Researcher: A binder has to cover a protein's greasy patches while finding partners for any polar groups it takes out of water. How can a 66-residue minibinder manage that on a YHS domain-containing protein from Alphaproteobacteria?

The target sequence, possibly a single domain, is: MRSLFLRLTSLALLAAPLPAAAQAANSPAPEISVEADHLAARGYDVTAYFLQGRPLRGSKAHQTQYKGATWQFASAAALAKFKADPAVYEPQFGGYCAWAVSQGYIAPGDPEQWKIVDGKLYLNFNARAKELWEADQDDAIRRGQANWPKVLTNNQNN

The starting binder is: MLKQLYKAMQKLAKRILKKRKGKDRKKDEVAFEIMEDVYKRYAKPDEKAKRRFEQLKDLYKKHFKK

Predicted complex (target, then binder):
Amino acid sequence: MRSLFLRLTSLALLAAPLPAAAQAANSPAPEISVEADHLAARGYDVTAYFLQGRPLRGSKAHQTQYKGATWQFASAAALAKFKADPAVYEPQFGGYCAWAVSQGYIAPGDPEQWKIVDGKLYLNFNARAKELWEADQDDAIRRGQANWPKVLTNNQNN
Amino acid sequence: MLKQLYKAMQKLAKRILKKRKGKDRKKDEVAFEIMEDVYKRYAKPDEKAKRRFEQLKDLYKKHFKK
């Protein structure tokens, strides 16, 4: 049942060059949270959190397509690392707000509101969402995992 | 996006009004505030969206004060 939902979520990515956070009632939200510019993580280099320990903006000169979104990097080396193994660097829950996903809805993630837990990157919508997420972090991660990717297809039932 | 978000906020406001007290109510109130901030961030000047948003704010303030 979970693997079937994941396949349906992957197929839904084919339907949408849509803005982040909002979808038509009949179509799922994109697997990767993007703004109107189709940039994941607002164009921040997601490898930088792991390799430099801080948020760092990427550039148009170093970008790639992955899961229907455009990902930007601060250097050719960072781009190459991402392309070799995107799963290592991509944020959990598509880069949507981790607190929101734990509560059964989606909201954009802010690349400045980040944390790495057990080698995995999480983004939150703002400082308040990050604070709530951190206050009950293990439970929020477990609830988020239980809601993902189902939260992309139907936010209205719960 | 704004239409779906507005519906989610209405559903959440109704749930908050049904809860008497406690941790679950506080979590729902914070979720509403986050959705409100998302709505404000992505709402462009749109008379219908602005009007609906103000109606929801009035309902929220009237029935569950801080």

Modeller: Every structure and effect here is computed, not measured, with effects resting on how a prediction model rates the interface. Each mutant is compared with the reference, the best design so far. The starting binder has no reliable placement on the target.

Researcher: What does Lys27→Arg do in the binder's second helix, where there are no dependable contacts to go on?

Modeller: Computed binding is essentially unchanged. Exchanging one positive side chain for another leaves the placement uncertain, and the reference stays.

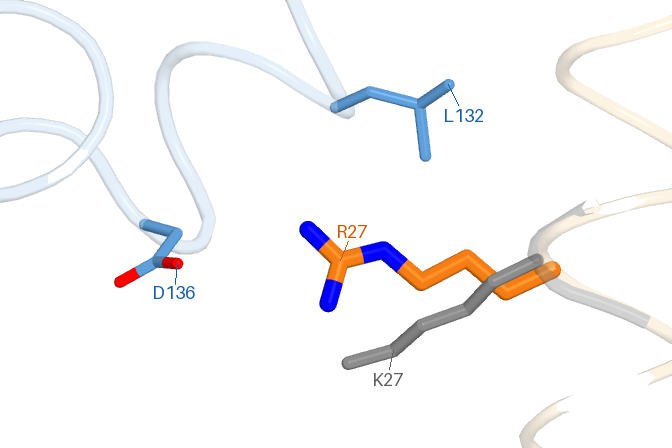
Lys27→Arg near target Leu132 and Asp136, with the old side chain gray, the new one orange and target residues blue. Each close-up shows one of several predicted models, with close polar atoms joined by dashes; only those that persist from model to model count as bonds in the text.

Researcher: And Glu33→Asp, in the same unplaced helix?

Modeller: Computed binding goes up, and this becomes the reference. The binder now settles into a pose, with Asp33 grazing target Phe125 and Arg128. Such faint contacts do not explain the gain.

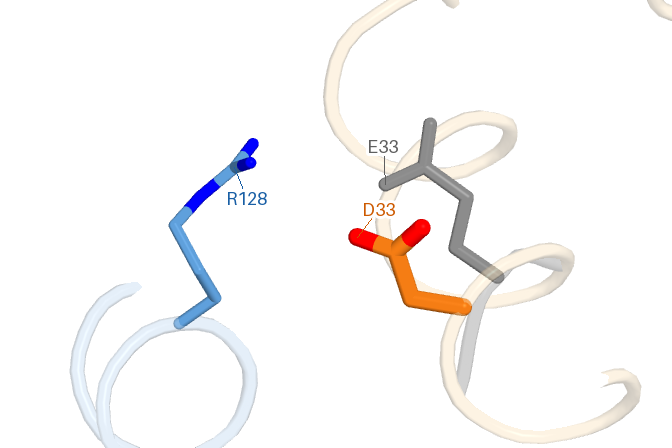
Glu33→Asp beside target Arg128.

Researcher: Consider Met1→Glu/Lys3→Glu/Lys26→Pro. Met1 has no stable partner, Lys3 rests on target Asn26, and Lys26 brushes target Arg128 and Leu132.

Modeller: The combination is predicted to be damaging and is dropped. The pose becomes uncertain again. Proline may disrupt the second helix, since it lacks a backbone NH, but the glutamates could also be responsible.

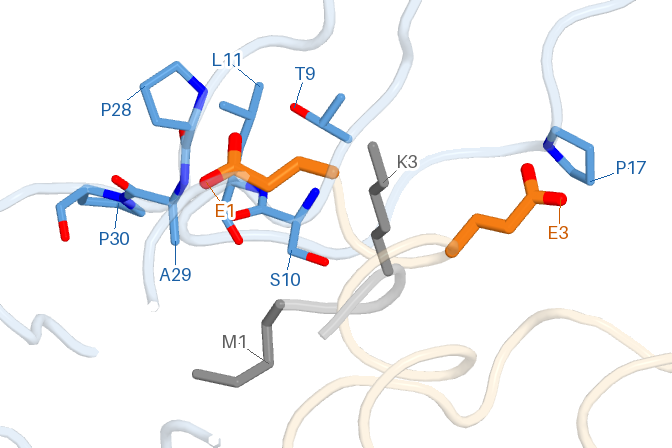
Met1→Glu/Lys3→Glu overlaid on the earlier pose, near target Thr9, Ser10 and Pro28.

Researcher: What about Lys26→Met alone, at that light contact with Arg128 and Leu132?

Modeller: It is predicted to be tolerated. Methionine lies against target Leu132, a reasonable hydrophobic pairing, but brings no clear gain, so Lys26 stays.

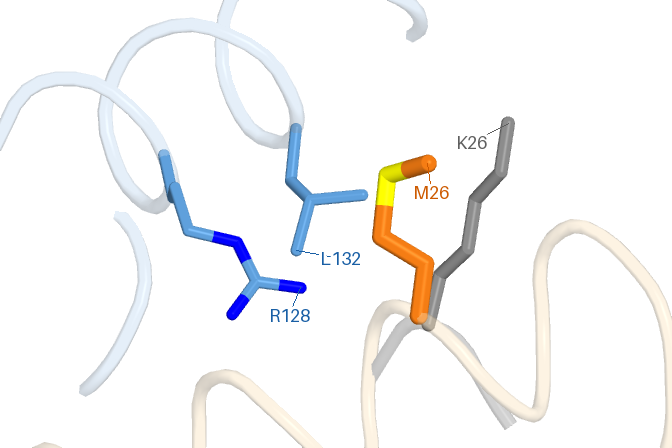
Lys26→Met with target Arg128 and Leu132.

Researcher: In Leu2→Val/Gln4→Met/Asp46→Glu, only Gln4 has a regular partner, target Ile106. How does that fare?

Modeller: This mutant is predicted to bind more weakly and is set aside. It has no dependable pose. Losing glutamine's polar tip may matter, though the mutations cannot be separated.

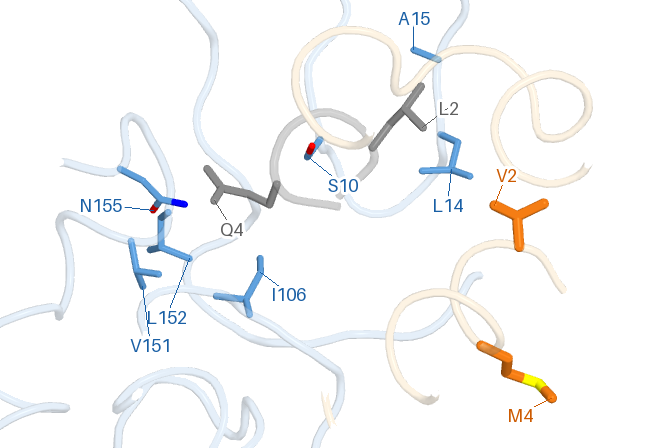
Leu2→Val/Gln4→Met overlaid on the earlier pose, near target Leu14, Ile106 and Leu152.

Researcher: Lys3→Leu/Gln4→Tyr replaces the first-helix residues that touch target Asn26 and Ile106. What happens?

Modeller: Computed binding holds about level, so the reference stands. The binder shifts, bringing Leu3 against target Asn154. Tyr4 contacts target Ala29 and Ile106 and hydrogen-bonds to the backbone of Ser27, Pro28 and Ala29. The new arrangement seems merely to substitute for the old.

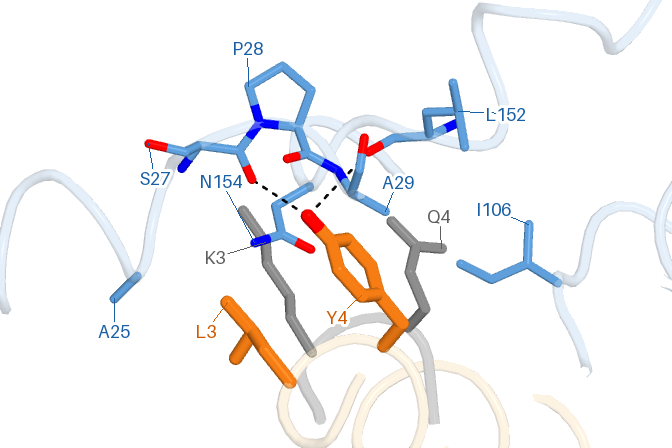
Lys3→Leu/Gln4→Tyr among target Ser27, Ala29, Ile106 and Asn154.

Researcher: And Leu2→Tyr/Lys11→Arg/Lys27→Glu? Leu2 is unengaged, Lys11 skims target Gly104, and Lys27 lies on target Trp99.

Modeller: These are predicted to be tolerated, without displacing the reference. Tyr2 stays unengaged, Arg11 hydrogen-bonds to the Gly104 backbone, and Glu27 still touches Trp99. Binder Gln4 and Lys23 gain polar partners, while binder Val30 leaves target Ala129. Gains and losses may cancel.

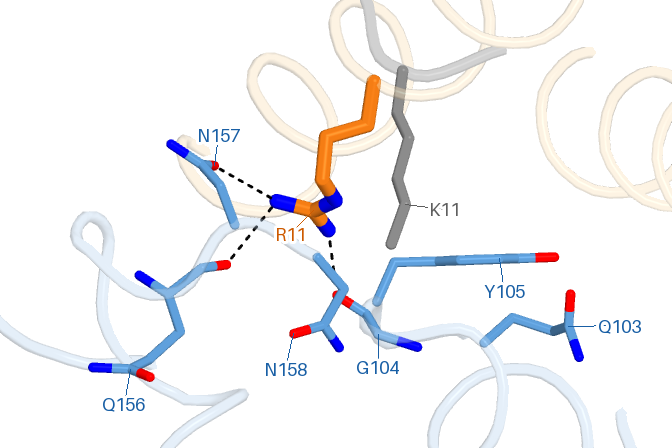
Lys11→Arg beside target Gln103, Gly104 and Tyr105.

Researcher: Take Lys27→Glu/Ala31→Ser. Lys27 is on Trp99, and Ala31 only just reaches target Tyr105.

Modeller: Computed binding goes up sharply, making this the reference. Glu27 keeps the Trp99 contact, while Ser31 nestles against both rings and hydrogen-bonds to Tyr105. A small hydroxyl plausibly fits there while satisfying a polar group. Glu27 brought no gain in the previous combination, which points toward serine, but Ser31 is never tested alone.

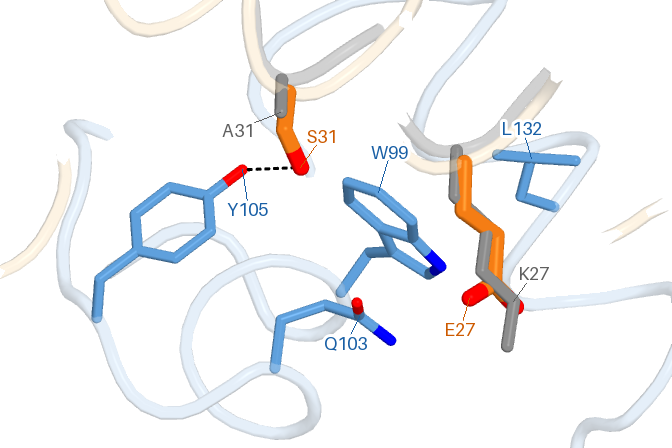
Lys27→Glu/Ala31→Ser with target Trp99 and Tyr105.

Researcher: What of Gln4→Leu/Val30→Met? Gln4 now contacts target Ala29 and Ile106 and hydrogen-bonds to the Leu152 backbone. Val30 sits against target Trp99, Arg128 and Leu132.

Modeller: The pair is predicted to be damaging and is rejected. Leu4 keeps the packing but cannot make the hydrogen bond, and Met30 retains only Leu132. Binder Ser31 loses its bond to Tyr105, and binder Ile34 moves from Phe125 to Arg128 and Ala129. The longer methionine may displace the helix, although leucine could share the blame.

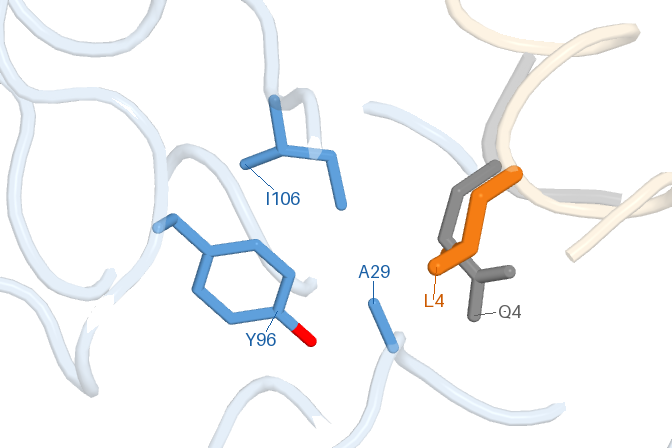
Gln4→Leu near target Ala29, Tyr96 and Ile106.

Researcher: In Leu2→Phe/Arg41→Lys, Leu2 has no lasting contact, and Arg41 is close to another positive charge, target Arg42. What is the effect?

Modeller: Computed binding goes down, and the reference stays. Phe2 finds no partner, and Lys41 touches target Phe125 but still faces Arg42. Despite new contacts elsewhere, binder Glu27, Ser31 and Ile34 lose interactions with Trp99, Tyr105 and Phe125, respectively. A loosened hold on these rings is a plausible cause.

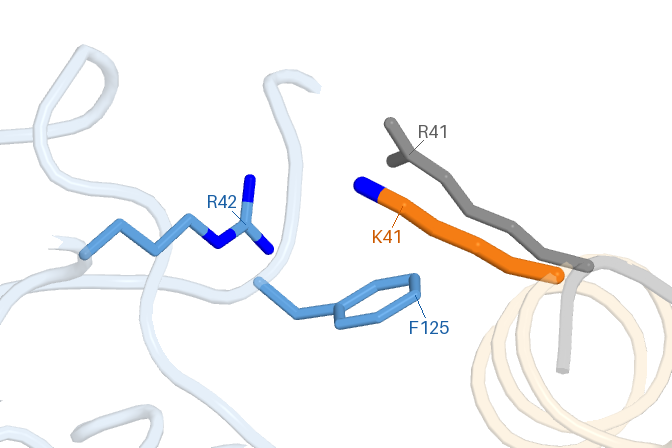
Arg41→Lys with target Arg42 and Phe125.

Researcher: How about Lys3→Arg/Lys26→Glu/Glu47→Pro? Lys3 grazes target Ala25 and Asn154, Lys26 grazes Leu132, and Glu47, in the third helix, has no stable partner.

Modeller: This mutant is predicted to bind more tightly and takes over as the reference. Arg3 hydrogen-bonds to the backbone of target Ser27, and Glu26 rests on Leu132. A negative charge may also suit nearby target Arg128. Pro47 stays out of contact, at a helix start where proline often fits. No single mutation can take the credit.

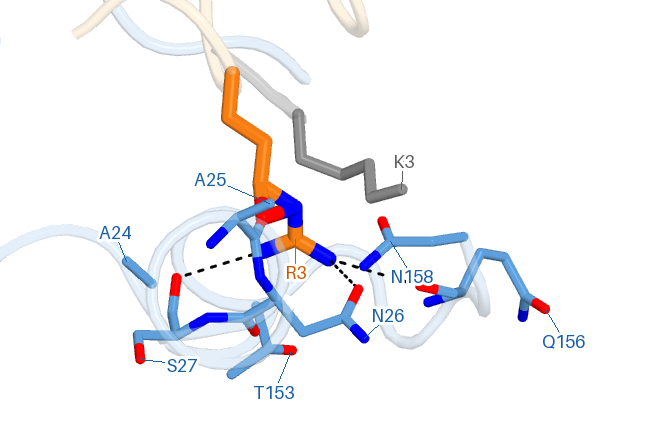
Lys3→Arg beside target Ala25, Asn26 and Ser27.

Researcher: And Lys7→Asn/Pro45→Glu/Lys65→Leu? Lys7 hydrogen-bonds to the backbone of target Thr153 and touches Asn154. The other two are loop residues without steady contacts.

Modeller: Computed binding hardly moves, so these are not kept. Asn7 gives up the hydrogen bond but contacts target Asn154 and Gln156, while the loop positions stay unengaged. A new salt bridge between binder Lys23 and target Asp136 may compensate.

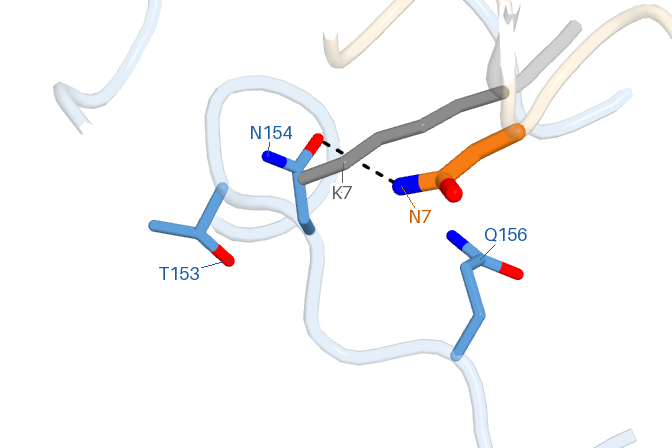
Lys7→Asn with target Thr153, Asn154 and Gln156.

Researcher: Consider Lys7→Glu/Ile34→Ala/Arg41→Lys. Lys7 has that Thr153 bond, Ile34 spans target Trp99 and Phe125, and Arg41 lies on Phe125 near Arg42.

Modeller: It is predicted to bind far more weakly and is discarded. Glu7 loses the backbone bond, Ala34 no longer reaches Trp99, and Lys41 leaves Phe125 while remaining near Arg42. Binder Val38 also loses Phe125, and binder Arg15 its bond to target Gln103. Thinner packing over the rings probably contributes, though no mutation is isolated.

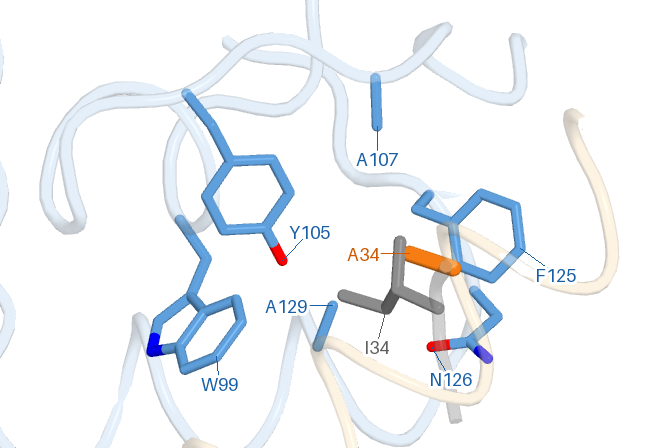
Ile34→Ala among target Trp99, Tyr105 and Phe125.

Researcher: What does Val38→Ser do by itself, where valine sits against Phe125?

Modeller: Computed binding goes down, so valine stays. Serine loses Phe125 and only skims target Pro108. This single mutation suggests that the ring needs a nonpolar neighbor with more bulk than serine offers.

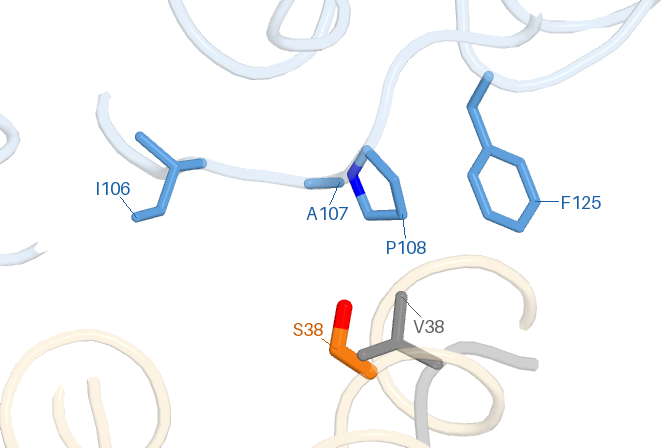
Val38→Ser near target Pro108 and Phe125.

Researcher: What about Arg3→Phe/Glu27→Ser/Asp37→Glu? Arg3 bonds to the backbone of target Ser27, Glu27 touches Trp99, and Asp37 touches Phe125.

Modeller: The combination is predicted to be advantageous and becomes the reference. Binder Ser27 and Glu37 keep those aromatic partners. Phe3 lies against target Leu18, Ala22, Asn26 and Asn154, and binder Tyr6 gains Leu18, Pro19 and Ala22, although Arg15 loses its bond to Gln103. Broader hydrophobic packing is a likely reason, but the other mutations may contribute.

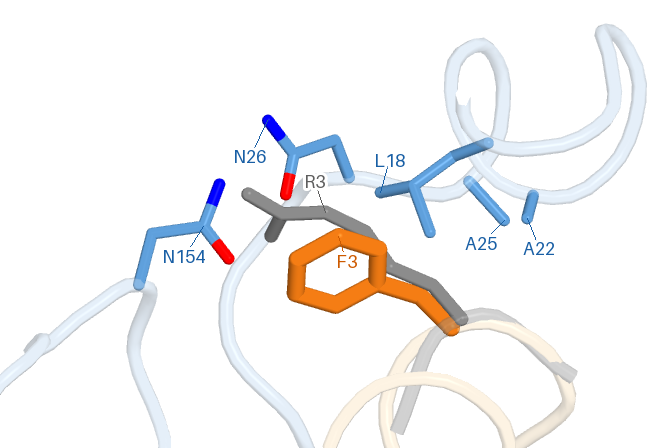
Arg3→Phe with target Leu18, Ala22, Asn26 and Asn154.

Researcher: And Phe3→Arg/Lys7→Asn/Asp33→Glu? Phe3 occupies that patch, Lys7 bonds to the backbone of target Val151 and Thr153, and Asp33 has no stable contact.

Modeller: This is predicted to be damaging and is not adopted. The pose shifts, leaving Arg3 on target Ala25 and Asn7 on Asn155. Binder Tyr6 loses Pro19 and Ala22, and binder Gln10 its bond to the backbone of target Leu13. Glu33 forms a salt bridge with Arg128, which apparently cannot offset the losses along the first helix.

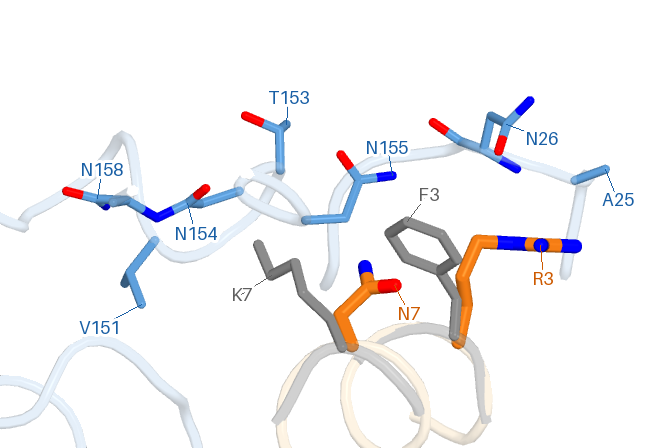
Phe3→Arg/Lys7→Asn near target Ala25, Thr153 and Asn155.

Researcher: Which design is best overall?

Modeller: The one carrying Lys3→Phe/Lys26→Glu/Lys27→Ser/Ala31→Ser/Glu33→Asp/Asp37→Glu/Glu47→Pro. It is predicted to bind far more tightly than the start, with a confidently modelled interface.

Its sequence is: MLFQLYKAMQKLAKRILKKRKGKDRESDEVSFDIMEEVYKRYAKPDPKAKRRFEQLKDLYKKHFKK

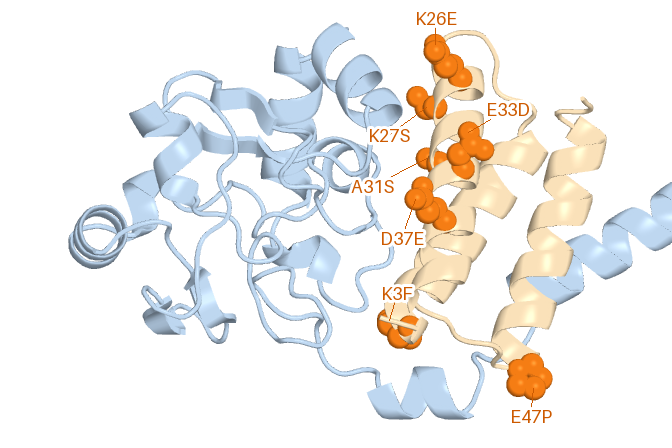
The final complex, with the target pale blue, the binder pale orange and side chains that differ from the start as orange spheres.

Researcher: So what does this target want from a binder?

Modeller: The predictions favor a second helix fitted closely to target Trp99, Tyr105 and Phe125. That means branched nonpolar side chains at binder positions 30, 34 and 38, and a small hydroxyl at 31 to bond with Tyr105. Binder Glu26 supplies a salt bridge to target Arg128, and Asp is favored at 33 for unclear reasons.

On the first helix, they favor aromatics at 3 and 6 against target Leu18 and Ala22, with Gln4 and Lys7 donating hydrogen bonds to the backbone from Val151 to Thr153. The third helix adds packing on target Leu13.

The clearest thing to avoid is a small polar residue at 38. Alanine at 34, methionine at 30, purely nonpolar residues at 4, proline at 26 and lysine at 41 also look unfavorable, though each appears only alongside other mutations.